# Fitting a nanobody to a glucose-specific EIIA domain

This site asks a binder to cover exposed methionine, phenylalanine and leucine side chains while accommodating the histidines and acidic residues beside them. Burying nonpolar surface is generally favorable, but polar groups that lose their water need new partners. The target is the EIIA type-1 domain of the PTS system glucose-specific EIICBA component from Geobacillus stearothermophilus, and the binder is a 122-residue nanobody.

Target sequence: DQVFSQKMMGDGFAVMPTDGTVVSPVDGKIINVFPTKHAIGIQSAGGHEILIHVGIDTVKLNGQGFEALVKEGDEVKKGQPILRVDLDYVKQNAPSIVTPVIFTN

Starting nanobody: QWQLVESGGGLVQAGGSLRLSCTASGFTLIDSAVGWYRQTAGNEREWVAAINPLGRTKYADSVKGRFTISRDNAKNTVYLQMNSLKPEDTAVYYCAARSIFGPSTYTGDRYWGQGTPVTVSS

Structure prediction before any mutation:
Amino acid sequence: DQVFSQKMMGDGFAVMPTDGTVVSPVDGKIINVFPTKHAIGIQSAGGHEILIHVGIDTVKLNGQGFEALVKEGDEVKKGQPILRVDLDYVKQNAPSIVTPVIFTN
Amino acid sequence: QWQLVESGGGLVQAGGSLRLSCTASGFTLIDSAVGWYRQTAGNEREWVAAINPLGRTKYADSVKGRFTISRDNAKNTVYLQMNSLKPEDTAVYYCAARSIFGPSTYTGDRYWGQGTPVTVSS
Repeated sequence: DQVFSQKMMGDGFAVMPTDGTVVSPVDGKIINVFPTKHAIGIQSAGGHEILIHVGIDTVKLNGQGFEALVKEGDEVKKGQPILRVDLDYVKQNAPSIVTPVIFTN
Repeated sequence: QWQLVESGGGLVQAGGSLRLSCTASGFTLIDSAVGWYRQTAGNEREWVAAINPLGRTKYADSVKGRFTISRDNAKNTVYLQMNSLKPEDTAVYYCAARSIFGPSTYTGDRYWGQGTPVTVSS
């Protein structure tokens, strides 16, 4: 079960953000902006799918503390801002601001 | 508090179709990988299909081309559309959700419902 779930979620890393501006790690296309804006999916020019999920359990914030700077279908360049995060709000209202970056394919 | 409820099972003739639902309450499935499993008496649960938060799906070889997993985040529900059913698909079907973004990481978020029985008659 967990082995299967790891294969579906892929490999990745986590960052501890100190800045509320989330940038695209790659040139690519926005394939998903989650309704609660805590997570964004990007397809890189090389075909990798990347999920950036700000914080832990932050889906429960229902969009509070997050502002999407892009929409599904947008082309983006590496370093381009894609999401603004109120880090103080998230730190106070979620268990952690640790931000998984997952390669999902 | 956290619940998964499977529904949609029943009796169907071989060649028929059923659509199973897995609805979460107390938490949202939007961040979860969700899997369908099935079990016959005296056997271990067998993985059937899975879907990740970005919509990527995988299937066991025995069901490829016949079953389709999908998600509806607005209804907090994952579906398993089962077509061209065979008597060997007879089992109790369970869904399980797993989130890597929750406070109980990785191993603590695997939750099973009570299951929904499916019987496929010849």

All structures here, and every gain, loss or tie, are computed estimates rather than measurements. Numbering runs sequentially along each chain, without an antibody scheme. Each mutant is made from and compared with the baseline, the best design so far, and mutations are always in the binder.

## 1. Position 98

Arg98Glu, in CDR3, is predicted to bind better and becomes the baseline. The arginine only grazes target Ser5, whereas the glutamate lies against target Lys7 and Met8 and hydrogen bonds to the backbone of Met8 and Met9. Binder Arg56 also gains a salt bridge to target Glu49, so the benefit may be partly indirect.

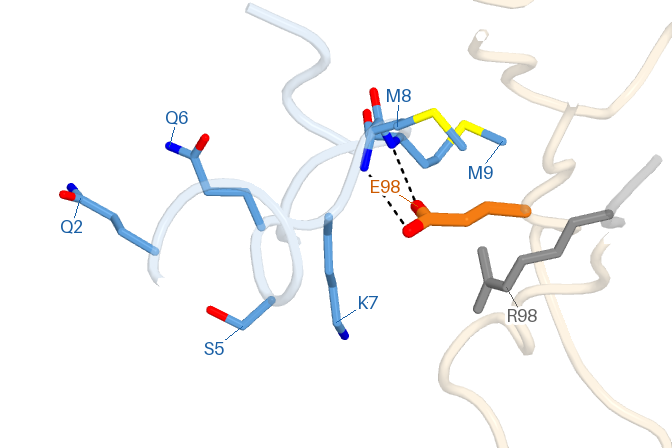
Arg98Glu near target Ser5, Lys7, Met8 and Met9, with the old side chain gray, the new one orange and target residues blue. In every panel, a dashed line is a polar contact in that particular model; the description keeps to bonds found in a majority of the models.

## 2. Positions 98, 100 and 109

Glu98Val, Ile100Leu and Asp109Glu, all in CDR3, rank about level with the baseline, which stays. Valine trades the glutamate's backbone hydrogen bonds for packing on target Phe4. Leucine keeps target Met9 but loses His53 and Pro100, and position 109 remains unengaged. The pose shifts, and new contacts from binder Trp2 and Tyr37 may compensate.

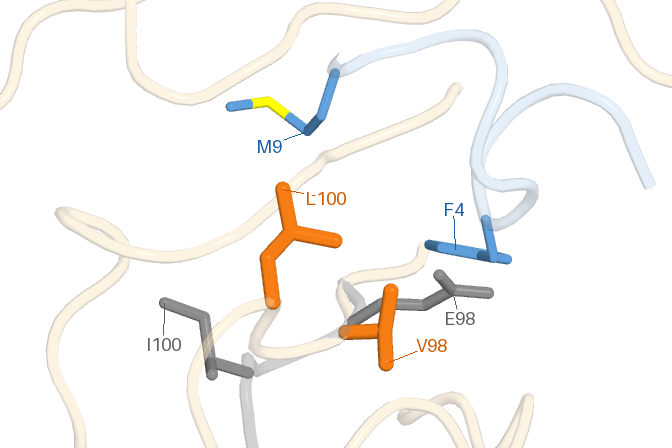
Glu98Val and Ile100Leu near target Phe4 and Met9, with the old binder overlaid on the new pose.

## 3. Position 56

Arg56His, in CDR2, probably ranks lower and is dropped. In a shifted pose, histidine hydrogen bonds to target Glu49, Thr104 and Asn105, but the salt bridge to Glu49 is gone. A shorter, mostly neutral side chain may not make up for that charge pair.

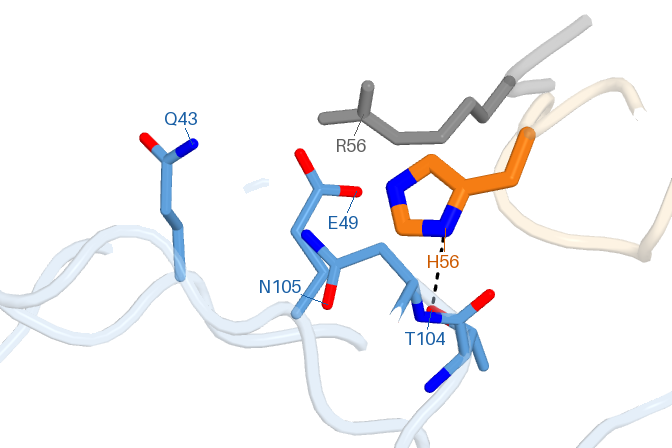
Arg56His beside target Glu49, Thr104 and Asn105.

## 4. Positions 53, 97 and 100

The predicted effect of Pro53Phe, Ala97Thr and Ile100Met is negative. In the baseline, the CDR2 proline sits against target Met9, Phe34 and Leu51, and the isoleucine against Met9, His53 and Pro100. The mutant cannot be placed reliably, so crowding by the new ring is only a guess.

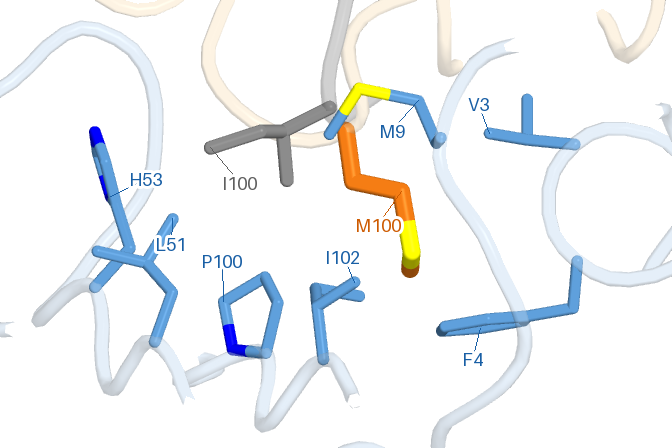
Ile100Met with target Met9, His53 and Pro100.

## 5. Positions 33, 34 and 54

Ala33Met and Val34Gly in CDR1, with Leu54Tyr in CDR2, give a far poorer predicted binder. The original alanine meets target Met8 and Met9, and the leucine a patch including target Phe34, Leu51 and Thr104. No dependable pose emerges. The larger side chains may not fit, or glycine may loosen the base of CDR1.

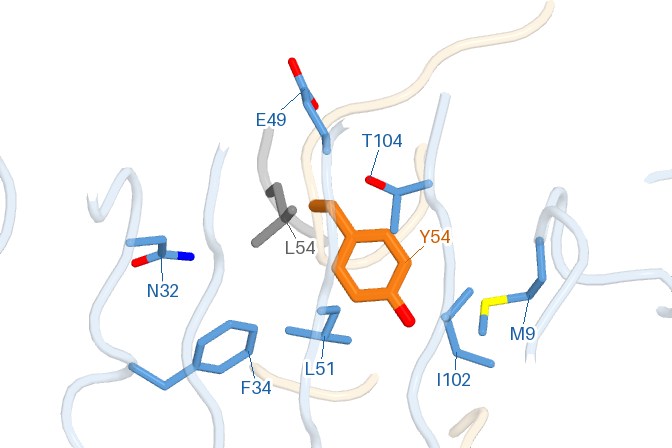
Leu54Tyr among target Asn32, Phe34, Leu51 and Thr104.

## 6. Positions 33, 102 and 103

Ala33Ile, Gly102Ser and Pro103Glu rank higher, and all three are carried forward. Isoleucine keeps target Met8 and Met9 and also reaches Phe4 and Ser5. Two previously unengaged CDR3 positions now hydrogen bond to target Asp57, the glutamate through a backbone interaction. That glutamate also rests on target Pro95, although its charge lies close to Asp57. The added contacts plausibly outweigh the repulsion, but no single mutation can be credited.

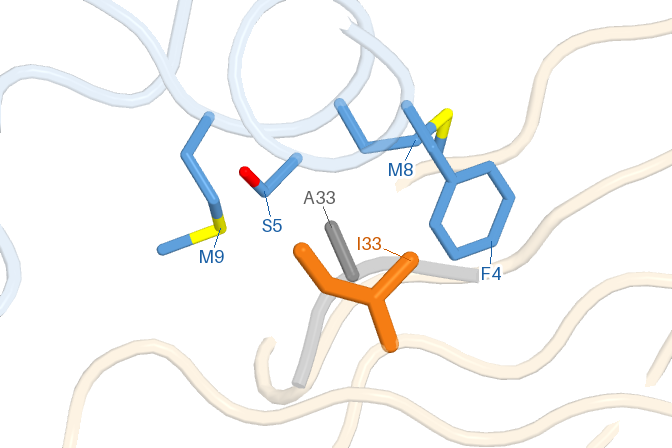
Ala33Ile with target Phe4, Ser5, Met8 and Met9.

## 7. Positions 34, 104 and 110

Val34Met, Ser104Arg and Arg110Leu leave the ranking essentially unchanged and are not kept. Position 34 still only brushes target Phe4, and 104 finds no stable partner. At 110 in CDR3, a hydrogen bond to the backbone of target Asp1 is lost while leucine lies along Gln2, Val3 and Phe4, apparently an even trade.

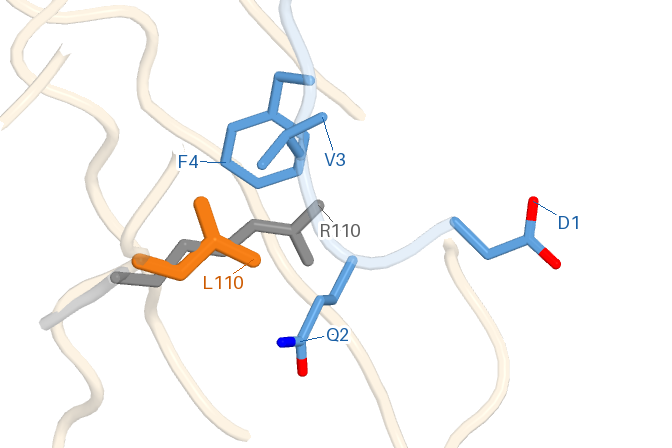
Arg110Leu beside target Asp1, Gln2, Val3 and Phe4.

## 8. Positions 58, 101 and 110

With Lys58Leu, Phe101Ser and Arg110Leu, the nanobody is predicted to bind worse. The CDR3 phenylalanine covers target Met9, Leu51, His53, Pro100 and Ile102, and its backbone pairs with that of Asp57. Serine merely skims target Ile56. Uncovering this largely nonpolar patch is a likely cost, though both leucines also forfeit hydrogen bonds to the target backbone.

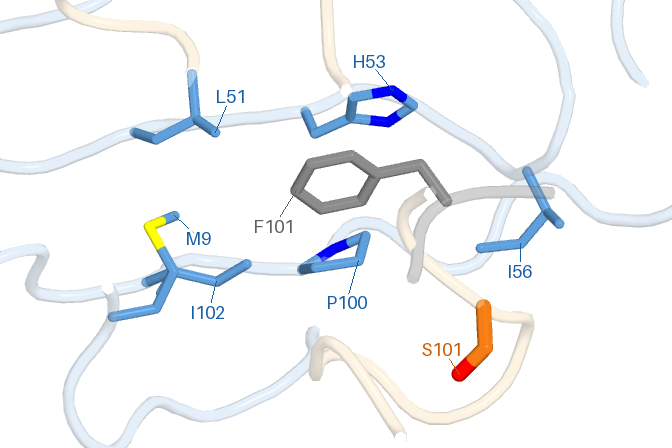
Phe101Ser with target Leu51, His53, Ile56, Pro100 and Ile102.

## 9. Positions 30, 50, 101 and 102

Ile30Asp, Ala50Met, Phe101Asp and Ser102His rank far lower. There is no trustworthy pose to inspect, but both aspartates replace hydrophobic contacts, including the isoleucine's with target Phe34, Pro35 and Val59. Burying charge there is probably costly, and methionine may crowd the alanine's spot against target Phe4 and Met8.

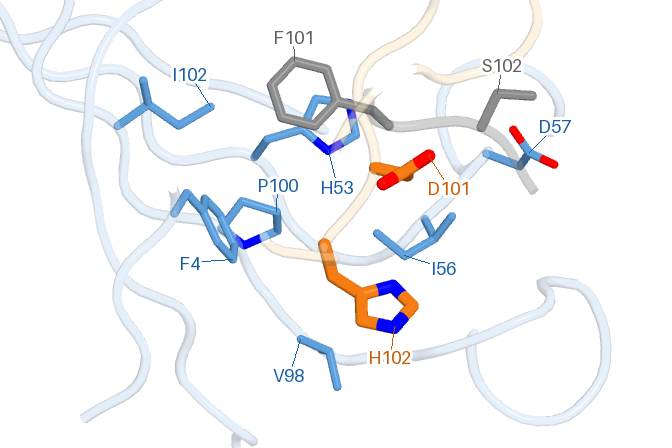
Phe101Asp and Ser102His near target His53, Asp57 and Pro100.

## 10. Positions 58, 101 and 103

The combination of Lys58Trp, Phe101Leu and Glu103Ile is far inferior by the score. It removes the ring at 101 and replaces residues that hydrogen bond with target Lys7 and Asp57. The modelled complex is too uncertain to show which change matters most.

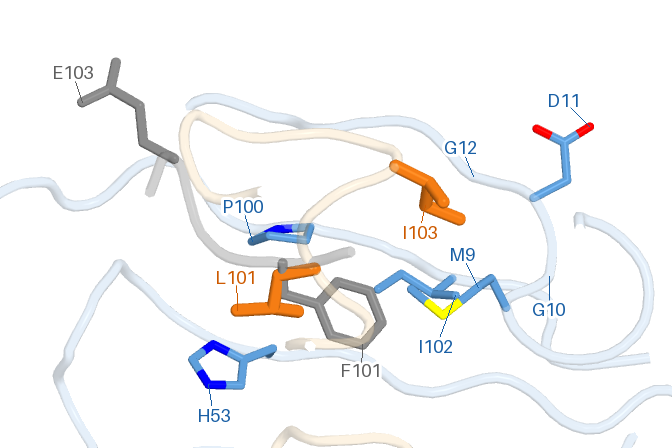
Phe101Leu and Glu103Ile near target Met9, His53 and Pro100, with the old binder overlaid on the new pose.

## 11. Position 28

Thr28Ala, in CDR1, has a slightly negative predicted effect, so the baseline stands. Both residues touch target Val59, leaving no obvious local explanation. Elsewhere, binder Pro53, Leu54 and Phe101 lose some packing while Tyr37 and Ile100 gain some.

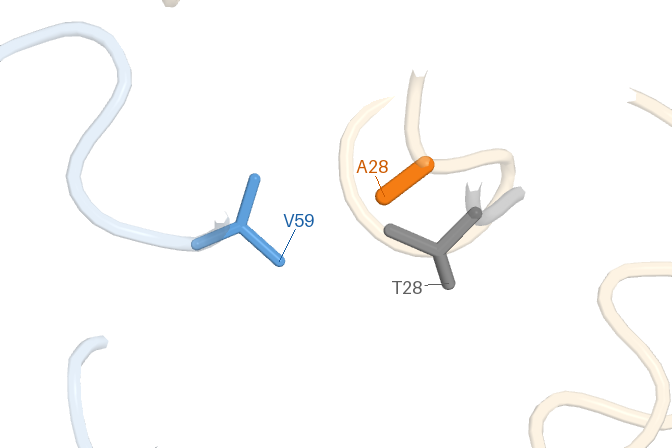
Thr28Ala beside target Val59.

## 12. Positions 98, 100, 105 and 110

Glu98Phe, Ile100Leu, Thr105Ala and Arg110Leu make a poorer predicted binder. In this baseline the glutamate simply rests on target Phe4, and phenylalanine adds Ser5. Position 100 keeps target Met9, and 105 stays unengaged. Binder Leu110 lacks the arginine's contact with target Phe4 and its hydrogen bond to Asp1, which may contribute to the drop.

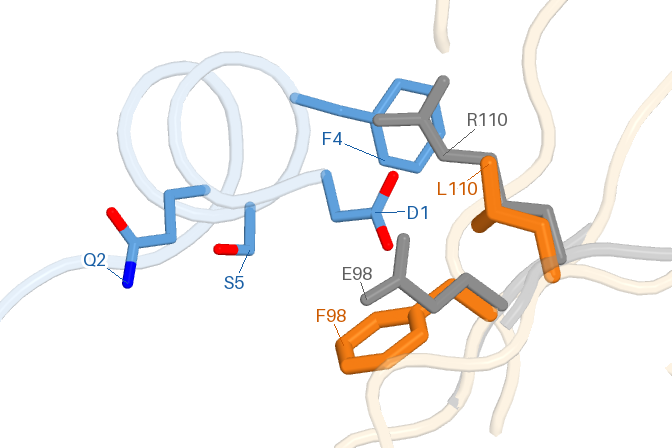
Glu98Phe and Arg110Leu with target Asp1, Phe4 and Ser5.

## 13. Positions 52, 56, 57 and 101

Asn52Val, Arg56His, Thr57Val and Phe101Tyr are together predicted to bind worse. Binder Val52 loses the hydrogen bond to the backbone of target Met8, and histidine again gives up the Glu49 salt bridge. Position 57 is peripheral, while tyrosine keeps much of the ring's packing but loses target Met9 and Ile102. Several modest losses may be adding up.

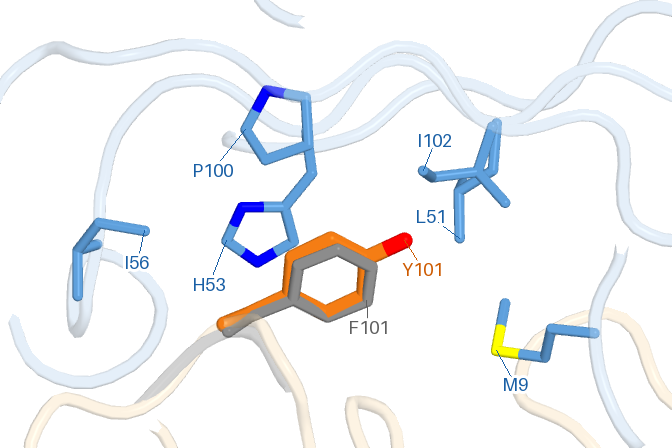
Phe101Tyr among target Met9, Leu51, His53, Pro100 and Ile102.

## 14. Positions 28, 34, 99 and 107

The mutant carrying Thr28Ala, Val34Met, Ser99Leu and Thr107Pro is superior by the score and becomes the baseline. Contacts do not explain this well: those of the mutated positions are unchanged, with 99 and 107 holding none steadily. Framework Trp47 gains target Lys7, but other packing is lost. Since Thr28Ala alone ranks slightly lower, the gain presumably involves the others, perhaps by shaping CDR3.

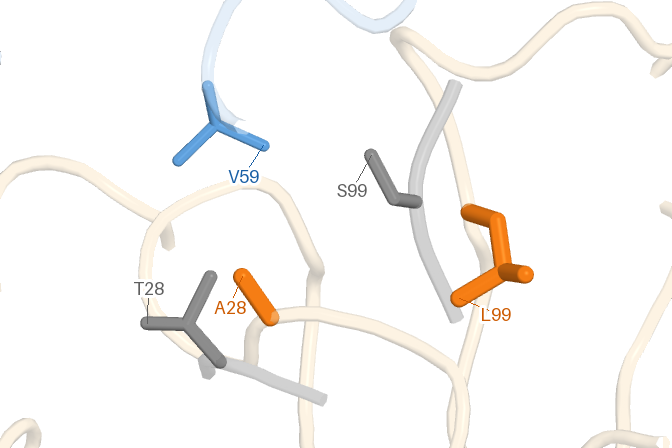
Thr28Ala and Ser99Leu, shown with target Val59.

## 15. Positions 52, 97, 103 and 108

Asn52Met, Ala97Tyr, Glu103Ile and Gly108Ile have a strongly negative predicted effect. No convincing placement results. Methionine cannot reproduce the asparagine's hydrogen bond to target Met8, and enlarging two small CDR3 residues near target Val3 and Phe4 could distort the loop.

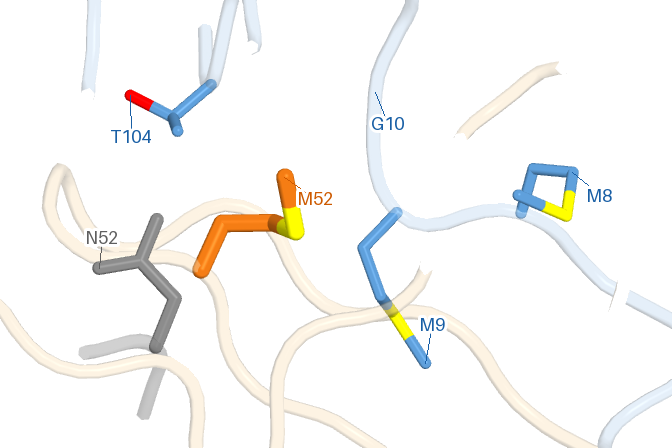
Asn52Met near target Met8, Met9 and Thr104.

## 16. Positions 33, 98, 101 and 108

Ile33Phe, Glu98Asn, Phe101Lys and Gly108Val rank lower. The pose moves, positions 33 and 98 both let go of target Phe4, and binder Asn52 loses its hold on target Met8 and Met9. The valine has no stable partner, and lysine hardly reaches the patch that binder Phe101 covered. Weakened packing in both regions is the likely cause.

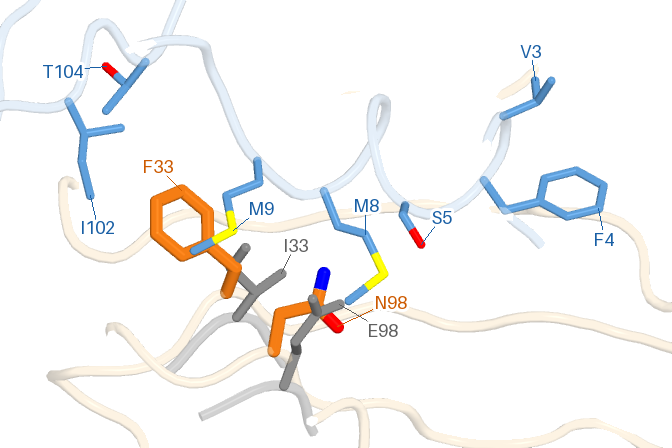
Ile33Phe and Glu98Asn with target Phe4, Ser5, Met8 and Met9.

## 17. Position 102

The reversion Ser102Gly is predicted to bind worse. The hydrogen bond to target Asp57 disappears, the pose shifts, and binder Ile33 loses target Phe4, Ser5 and Met8. This single mutation isolates the serine's value, which may lie in restraining the loop as much as in its hydrogen bond.

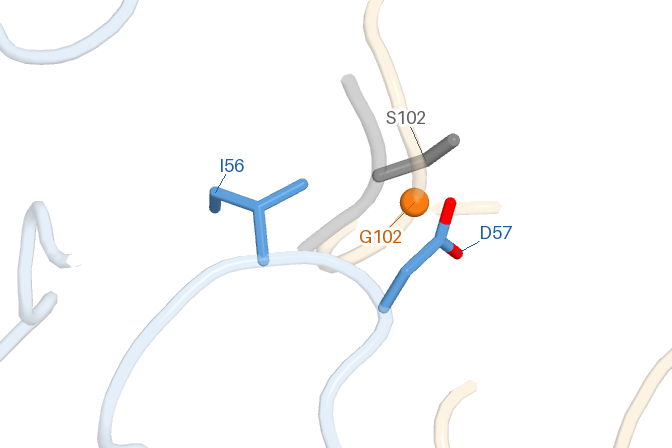
Ser102Gly beside target Ile56 and Asp57.

## 18. Positions 98, 103 and 109

Glu98Lys, Glu103Pro and Asp109Glu roughly tie with the baseline and are not adopted. Lysine keeps the contact with target Phe4 and the hydrogen bond to Ser5, suggesting that negative charge at 98 is dispensable. Proline lies against target Ile56, Asp57 and Pro95, and 109 stays unengaged. Binder Ser102 loses its hydrogen bond, so that bond appears replaceable too.

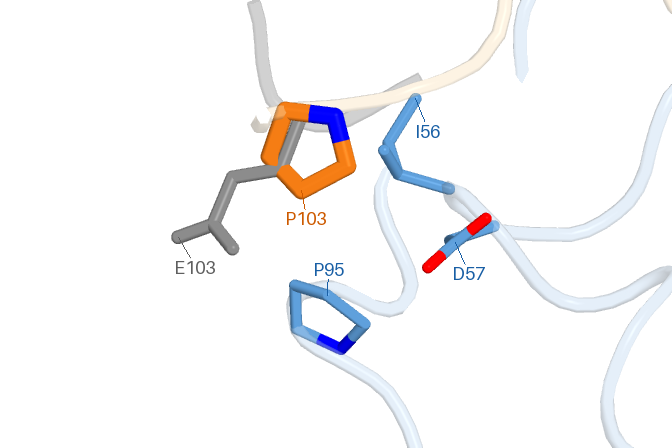
Glu103Pro with target Ile56, Asp57 and Pro95.

## The resulting design and what the target favors

Mutant 14 is the overall best, carrying Thr28Ala, Ala33Ile, Val34Met, Arg98Glu, Ser99Leu, Gly102Ser, Pro103Glu and Thr107Pro. It ranks far higher than the start, and its interface is predicted with moderate confidence.

Final sequence: QWQLVESGGGLVQAGGSLRLSCTASGFALIDSIMGWYRQTAGNEREWVAAINPLGRTKYADSVKGRFTISRDNAKNTVYLQMNSLKPEDTAVYYCAAELIFSESTYPGDRYWGQGTPVTVSS

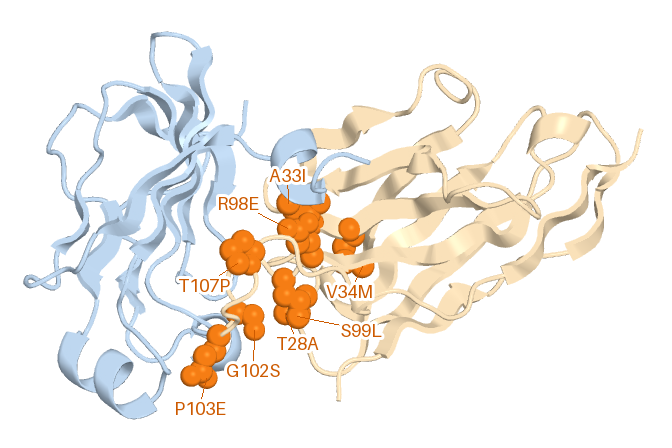
The final complex, with the target pale blue, the binder pale orange and side chains that differ from the start as orange spheres.

The predictions favor close-fitting hydrophobic cover in two places. Binder Ile33 and Ala50 meet the segment around target Phe4 and Met8, while binder Phe101 covers target Leu51, His53, Pro100 and Ile102, with binder Pro53 and Leu54 alongside. Every mutant replacing Phe101 ranks lower, though none changes it alone.

Around this core, the predictions favor matched polar partners: binder Asp31 for target His38 and His53, binder Asn52 and Lys58 for the backbone of target Met8 and Lys7, binder Arg56 for target Glu49, and serine over glycine at 102, beside target Asp57. Glutamate outranks arginine at 98, although valine and lysine are tolerated in combination.

The changes to avoid are small or charged residues at 101, loss of the CDR2 polar contacts, and extra bulk in CDR2. Every mutant without a reliable pose enlarges position 50, 52, 53, 54 or 58, but each also carries other mutations, so that pattern remains an inference.